Side-chain changes in a minibinder against bacterial Hsp90

A phenylalanine at the end of a target helix was the landmark of this site, with the binder's first helix, second helix and connecting loop all gathered around its ring. The target was the bacterial heat-shock protein Hsp90, possibly only one domain of it, and the binder was an 85-residue helical miniprotein.

Target sequence: MEKRDLVIENVKAVIAAPSCCPELKEAAQHYLNVLNTAKEKKAGQKLVAELEEDVQAIETVLAFFSSPAGAKTFGAETAAALIKQAKKVIADGGKYCFCPACTAGKKILDLKETLL

Starting binder sequence: NLSPKERRKLRLHLIYRKFRFLLMQFYYFSPTNERWAFFMEYVREEMNKILEYGNLDDEQKEMVIEYLKDLEKSFDELIEKRRNQ

Backbone model:
């Protein structure tokens, strides 16, 4: 599969992700709308910039899950499960959050030279 | 190449973007609106600490106030979304 095709696949996954914020969704949709036009490169650069702001480091989310605020936000049982999953990501060498938007976003960032 | 004032504005923007993304992400992980509302209380507390203790000028304070308004709007929209599910 061509790198550009893989980027497009993960851009579609970002848009479909339940955790995708409106700004990231808008940038991703715009990129798809301008594929094969003179605007594609600029849209890709904007999408990379948006992803770099939005994709969360695994340590950031782990710290919140482990905090008193996290226990209130998720409940003790859910927070414990999220902590376990975050620790597994770290143990596997991962650096980014495991939510659907971050998973797809990280895959795009791994290929970001294709968009630049 | 940024001045200290420009660096502080960038830092405020990055804090805002982090909270905006986490609001959506933690909505996804949290089981109920009641639980997830505690995250919004946490966000309010952190933003208010920045207003009180951040040594911000008037323009920077207005930036934080506008960021908090936007986060409140996003929170209200997500509360309504879950209610309709």
């Amino acid at each position: 599969m061509e790198k550009r095709d893989l980027v497009i696949e993960n851009v579609k996954a970002v848009i479909a992700a339940p955790s995708c914020c409106p700004e990231l969704k808008e940038a991703a949709q715009h990129y798809l709308n301008v594929l094969n036009t003179a605007k594609e490169k600029k849209a890709g650069q904007k999408l990379v910039a948006e992803l770099e702001e939005d994709v969360q480091a695994i340590e950031t989310v782990l710290a919140f899950f482990s905090s008193p605020a996290g226990a209130k936000t998720f409940g003790a049982e859910t927070a414990a499960a999220l902590i376990k999953q975050a620790k597994k990501v770290i143990a596997d060498g991962g650096k980014y959050c495991f939510c659907p938007a971050c998973t797809a976003g990280k895959k795009i960032l791994d290929l970001k030279e294709t968009l630049l | 190449n940024l001045s200290p004032k420009e660096r502080r504005k960038l830092r405020l923007h990055l804090i805002y973007r982090k909270f905006r993304f986490l609001l959506m992400q933690f909505y996804y992980f949290s089981p109920t609106n009641e639980r997830w509302a505690f995250f919004m209380e946490y966000v309010r507390e952190e933003m208010n600490k920045i207003l009180e203790y951040g040594n911000l000028d008037d323009e920077q304070k207005e930036m934080v106030i506008e960021y908090l308004k936007d986060l409140e709007k996003s929170f209200d929209e997500l509360i309504e979304k879950r209610r309709n599910q």

All structures here were predicted, and every change in binding was calculated from them rather than measured.

That phenylalanine, target F74, belonged to a hydrophobic patch with F64, F65, L82 and F98, which binder F26, F29, F39 and Y42 covered. Binder F21, M24 and Y28 lay against a region rich in cysteine and proline, including target C21, P100 and C102. Farther along, binder R17 and R20 faced the target's acidic cluster of E23, E50, E53 and D54. Each design was compared with the reference, meaning the best design so far, which at first was the starting sequence.

1. The first design combined S30→Y and F38→Y. Binder S30, in the loop, had touched target F74 and hydrogen-bonded to the T73 backbone, while binder F38, on helix 2, had rested on target K72. The calculation disfavored the pair, and it was dropped. No reliable bound structure emerged. A tyrosine may have crowded the loop, but either mutation could have been responsible.

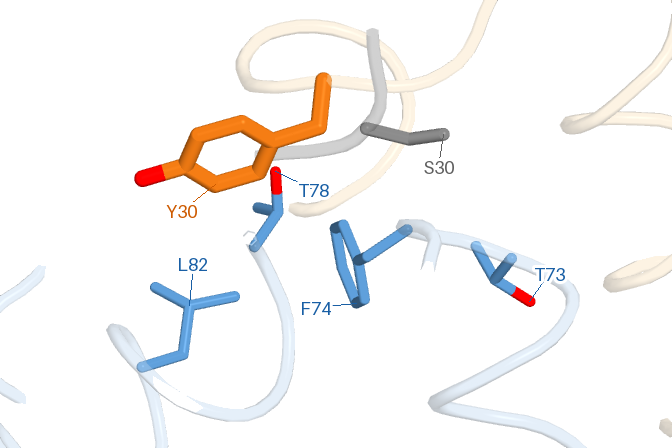
Binder S30→Y near target T73 and F74, with the old side chain in gray, the new one in orange and target residues in blue. The close-ups each come from a single predicted structure, whose polar contacts are dashed; a bond that most other predictions lack is treated as absent in the text.

2. R20→K came together with W36→F. Binder R20, on helix 1, had formed a salt bridge with target E23, and binder W36, on helix 2, had only grazed target T73. Predicted affinity was much higher, and this design became the reference. Both new residues kept the old contacts, binder M24 reached target C20, and binder S30 lost its hydrogen bond. These small shifts did not explain so large a gain, and neither mutation could be credited alone.

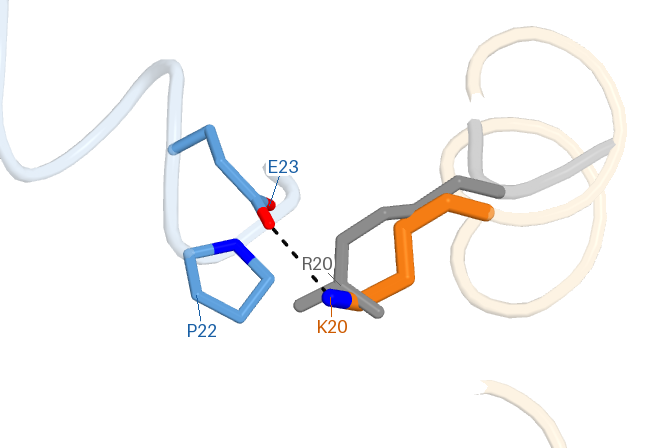
Binder R20→K beside target P22 and E23.

3. F29→I and F39→V exchanged two rings for branched side chains. Binder F29, at the end of helix 1, had nestled among target F65, F74, L82, C97, F98 and C99, and binder F39, on helix 2, had lain against target F64 and T73. The design was expected to be a much weaker binder and was set aside. It could not be placed confidently on the target. The smaller side chains probably left the hydrophobic patch underfilled, though their separate effects were unknown.

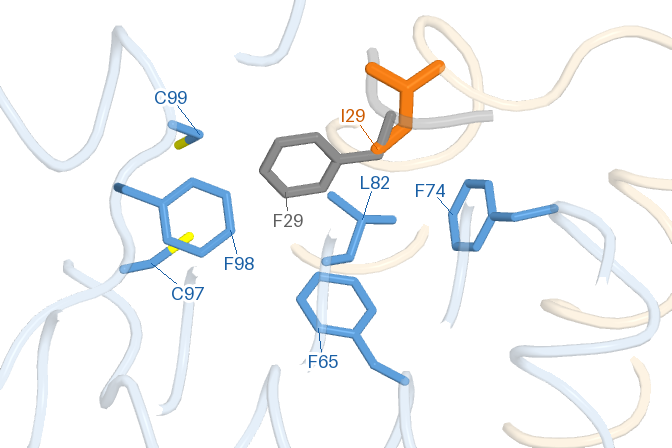
Binder F29→I among target F65, F74, L82 and F98.

4. K18→L altered a helix 1 lysine that had only brushed target Q56 and T60. The mutation was predicted to be very harmful and was not kept. There was no trustworthy pose to inspect, and the lysine's faint contacts offered little explanation. Perhaps leucine was a poor match for this polar edge of the site.

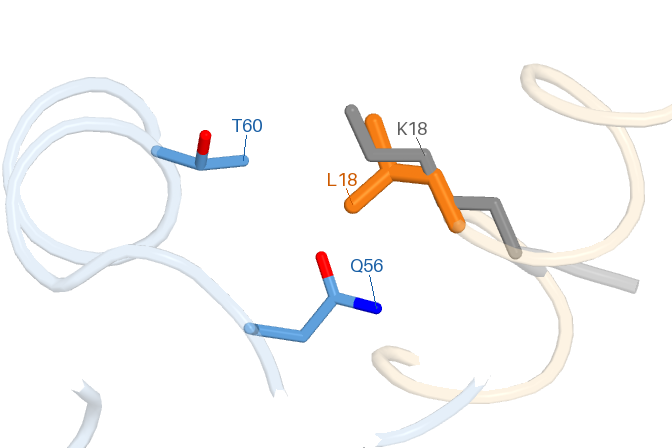
Binder K18→L near target Q56 and T60.

5. M24→Y replaced a helix 1 methionine lying against target C20 and C21. The calculation favored it, and it was carried into the reference. The tyrosine held both cysteines and also reached target P22. Aromatic rings often stack well on proline, so broader coverage of this stretch was a plausible source of the gain.

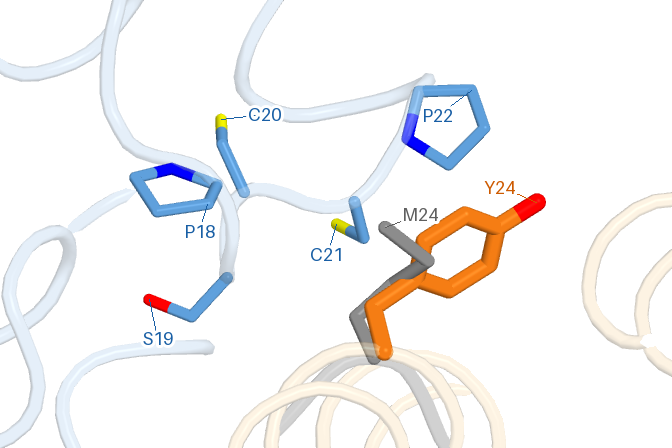
Binder M24→Y beside target C20, C21 and P22.

6. This design paired K20→R with R35→G. Binder K20 had bridged to target E23, while binder R35, on helix 2, had lain along target T73, F74 and G75 and hydrogen-bonded to the K72 backbone. Predicted affinity was lower, so the reference stood. The restored arginine kept the salt bridge, but the glycine hardly reached the target, and binder Y24 lost target C20. Removing the long side chain at 35 was a likely cost, although the reversal at 20 may have contributed.

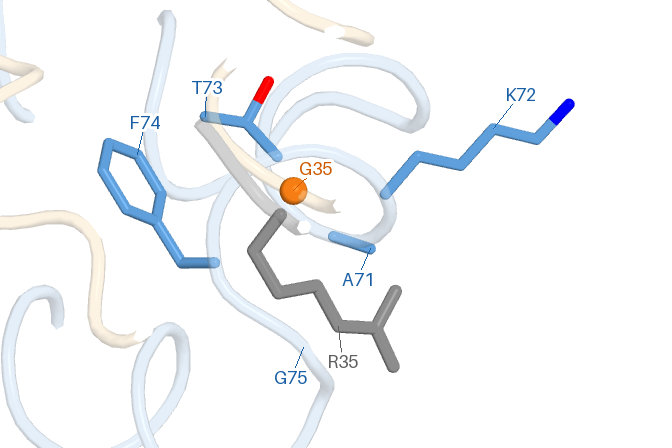
Binder R35→G alongside target K72, T73, F74 and G75.

7. F21→W enlarged a helix 1 ring that had sat among target C21, D54, Q56 and C102. The result was expected to be a weaker binder and was discarded. The tryptophan added contacts with target L24, V55 and A101 and a hydrogen bond to the D54 backbone, yet binder R35 came away from target F74 and G75. The extra bulk may have shifted the binder at the expense of its fit elsewhere.

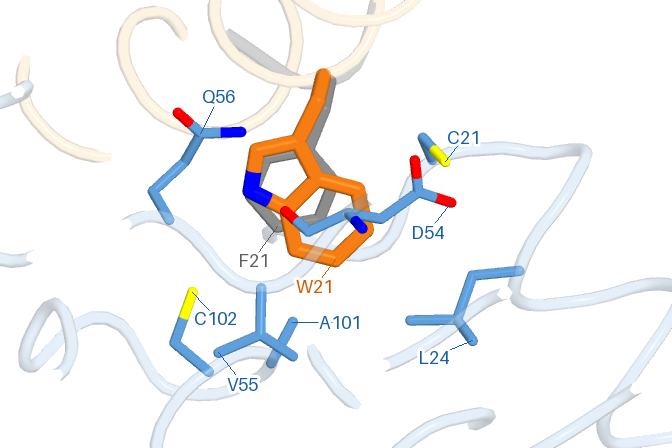
Binder F21→W among target C21, D54, Q56 and C102.

8. R17→K changed the helix 1 arginine that had formed salt bridges with target E23, E50 and D54 and leaned on E53. The mutation was predicted to be harmless but offered no gain, and arginine stayed. The lysine paired with target E50, E53 and D54. With so many carboxylates within reach, a positive charge seemed to matter more than the group carrying it.

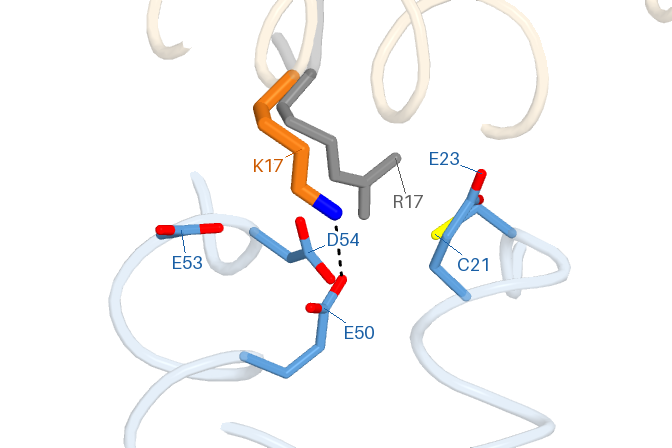
Binder R17→K facing target E23, E50, E53 and D54.

9. S30→Q lengthened the binder loop residue that had rested on target F74. It was disfavored by the calculation and left behind. The glutamine found no stable partner, while binder F29 lost target C97 and binder R17 lost its packing against target E53. A small residue probably suited this turn better, which also agreed with the tyrosine result in design 1.

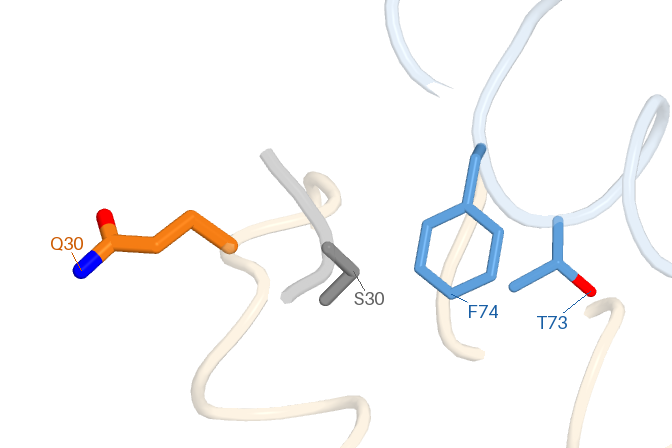
Binder S30→Q near target T73 and F74.

10. F26→L removed a helix 1 ring from the aromatic cluster of target F64, F65 and F74. Predicted affinity fell sharply, and the phenylalanine was retained. The leucine still met target F64 and F74 but missed F65, and binder F21, L22 and R35 also lost packing. Hydrophobicity alone was apparently insufficient here without the reach and flat face of a ring.

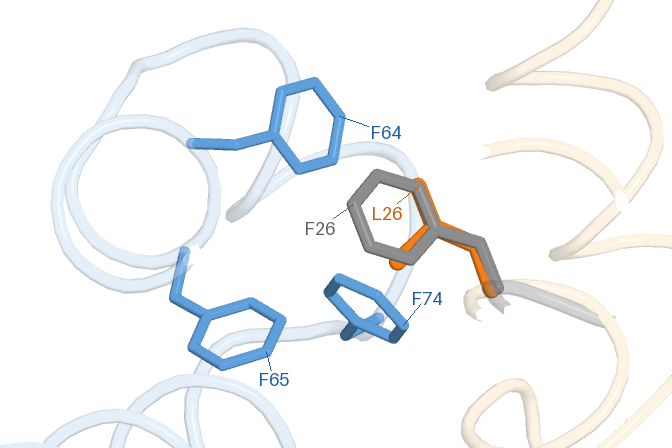
Binder F26→L against target F64, F65 and F74.

11. R35→Q put a shorter, neutral side chain where the binder's arginine had spanned target T73 to G75 and bonded to the K72 backbone. The calculation strongly disfavored it, leaving the reference unchanged. The glutamine touched target T73 and bonded to the F74 backbone instead, while binder P31 gained target T78. Arginine may have been better at capping the carbonyls at this helix end, though the contacts did not explain why glutamine fared worse than the glycine-containing design 6.

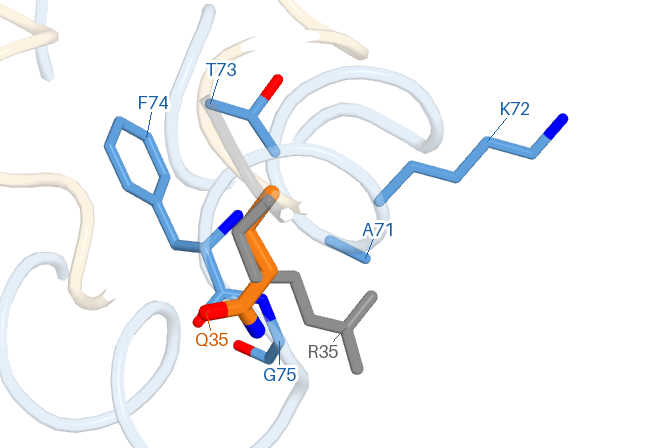
Binder R35→Q alongside target K72, T73, F74 and G75.

12. F21→S placed a small hydroxyl side chain where the binder's ring had contacted target C21, D54, Q56 and C102. This design was expected to be a stronger binder and became the reference. The serine hydrogen-bonded to target Q56 and the D54 backbone. Binder Q25 also bonded to that backbone and binder F26 reached target V61, although binder R35 lost target F74. Taken with the tryptophan result, this suggested a tight, partly polar spot where less bulk let helix 1 settle.

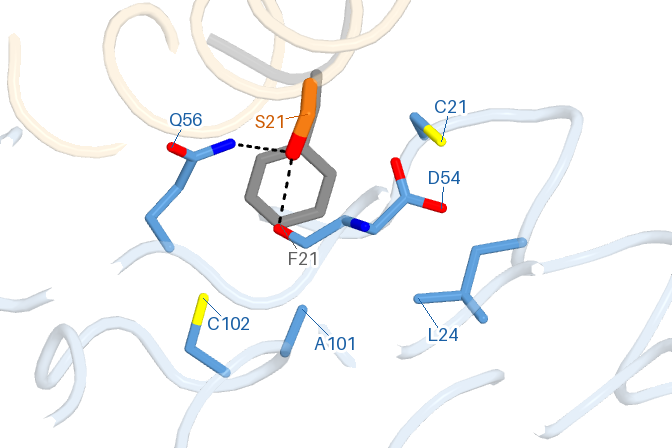
Binder F21→S among target C21, D54, Q56 and C102.

13. R35→W replaced the binder arginine, which now touched target T73 and G75 and still bonded to the K72 backbone. The mutation was predicted to be harmful and was not adopted. The tryptophan spread across target K72 to G75 without that hydrogen bond, and the backbone bond between binder F39 and target T73 also disappeared. Wider packing seemingly could not repay the lost polar contacts.

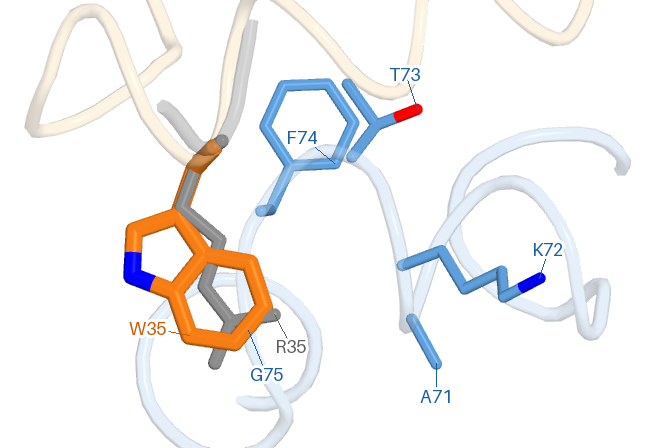
Binder R35→W alongside target K72, T73, F74 and G75.

14. Y24→F and F38→L were made together. Binder Y24 had covered target C20, C21 and P22, and binder F38 had lain on target K72. Predicted affinity dropped, and neither was kept. Both replacements held the same partners, but binder S30 and P31 slipped off target F74, and binder F39 lost its backbone bond to target T73. The losses clustered nearer position 38, hinting at the leucine without isolating it.

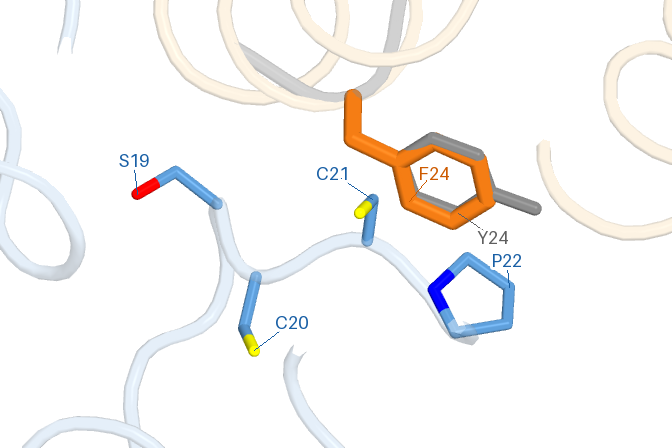
Binder Y24→F beside target C20, C21 and P22.

15. Y28→F and Y42→F removed two hydroxyls. Binder Y28, on helix 1, had contacted target P18, S19 and P100, and binder Y42, on helix 2, had contacted target F64 and A69. The calculation was essentially indifferent, and the tyrosines remained. Both phenylalanines reproduced those contacts, so the rings probably did most of the work.

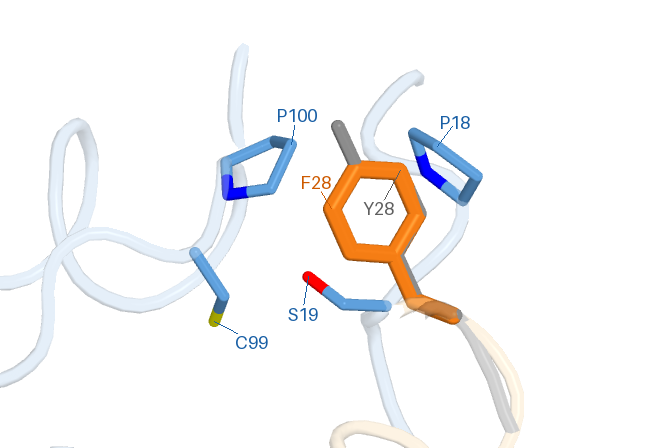
Binder Y28→F near target P18, S19 and P100.

16. K18→Q neutralized a binder lysine that by now rested against target T60. Predicted affinity was about the same, and the reference kept its lysine. The glutamine traded that contact for a hydrogen bond to target Q56. Set beside the leucine of design 4, this suggested that the position needed polarity more than charge.

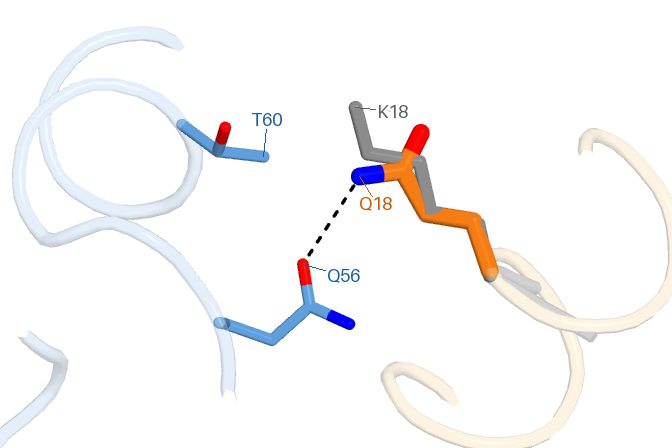
Binder K18→Q near target Q56 and T60.

17. F38→L was made alone, changing the binder ring that had lain on target K72. The design was expected to be a weaker binder and was dropped. The leucine still touched that lysine, but binder F39 again lost its backbone bond to target T73. The ring may have held helix 2 in position for that bond. This mutation could have accounted for design 14 by itself, leaving the effect of Y24→F unresolved.

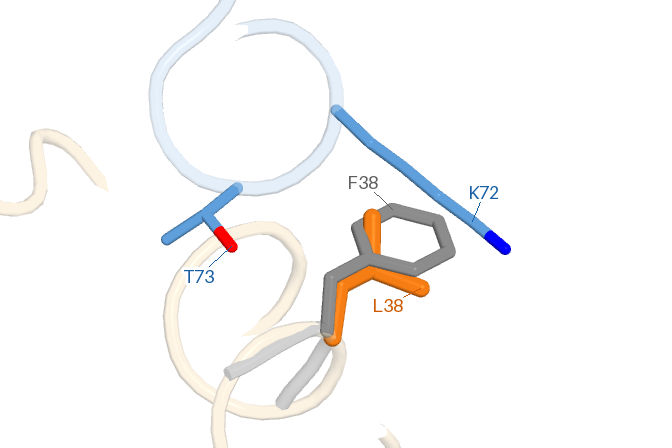
Binder F38→L beside target K72 and T73.

18. Y24→N was combined with R35→K. Binder Y24 had covered target C20 to P22, and binder R35 had touched target T73 and G75 while bonding to the K72 backbone. The calculation disfavored the combination, and the reference held. The asparagine fell short of target P22, and the lysine lay along target T73 to G75 without the K72 bond, though binder S30 regained its bond to target T73. Either loss could have been responsible.

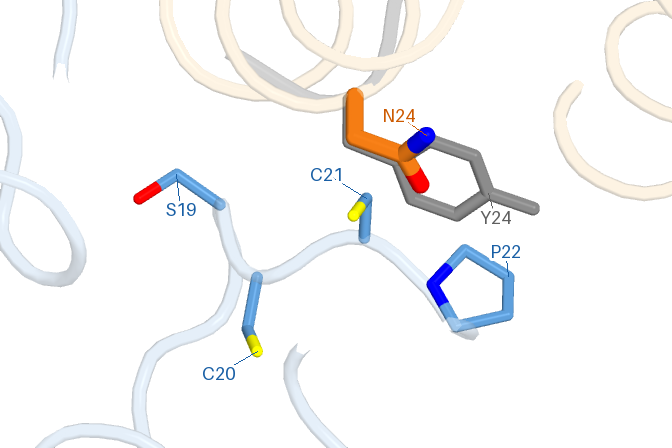
Binder Y24→N beside target C20, C21 and P22.

19. R17→E and K20→M reversed one positive charge and removed another. Binder R17 had bridged to target E23, E50, E53 and D54, and binder K20 had touched target P22 and paired with E23. The mutations were predicted to be harmful together and were not kept. The glutamate sat close to target E23, E50 and E53, and the methionine made only glancing contact. Lost salt bridges and charge repulsion were the likely causes, though the two mutations could not be separated.

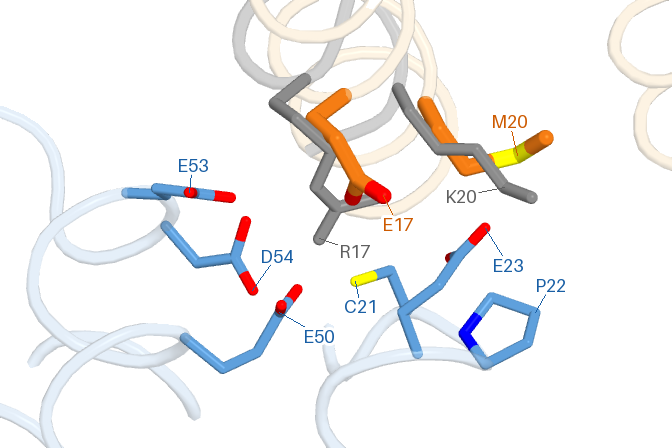
Binder R17→E and K20→M facing target E23, E50, E53 and D54.

The best design overall was design 12, carrying R20→K, F21→S, M24→Y and W36→F. Its predicted affinity was far higher than that of the start, and its interface was modelled with confidence.

Final binder sequence: NLSPKERRKLRLHLIYRKFKSLLYQFYYFSPTNERFAFFMEYVREEMNKILEYGNLDDEQKEMVIEYLKDLEKSFDELIEKRRNQ

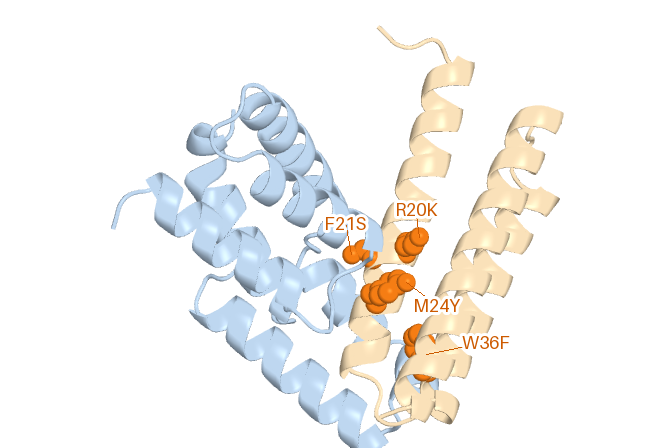
The whole final complex, with the target in pale blue, the binder in pale orange and the side chains that differ from the start as orange spheres.

The predictions favored a binder that met the hydrophobic patch around target F74 with aromatic rings. The evidence was clearest for binder F26 and, at the rim against target K72, for binder F38, while F29 and F39 were tested only as a pair. Tyrosine and phenylalanine served about equally at binder positions 28 and 42, and tyrosine was preferred to methionine at 24, where it reached target P22.

Around that core, the calculations favored a small polar residue at binder position 21, bonding to target D54 and Q56, and serine in the loop at 30. They also preferred arginine at 35 for the target K72 backbone, a polar residue at 18, and positive charge at 17 and 20 facing the acidic cluster. Lysine at 20 and phenylalanine at 36 were supported jointly. The changes to avoid, on these predictions, were aliphatic substitutes for the core rings, extra bulk at 21 or 30, leucine at 18, replacements for the arginine at 35, and stripping the positive charge from opposite the target's carboxylates.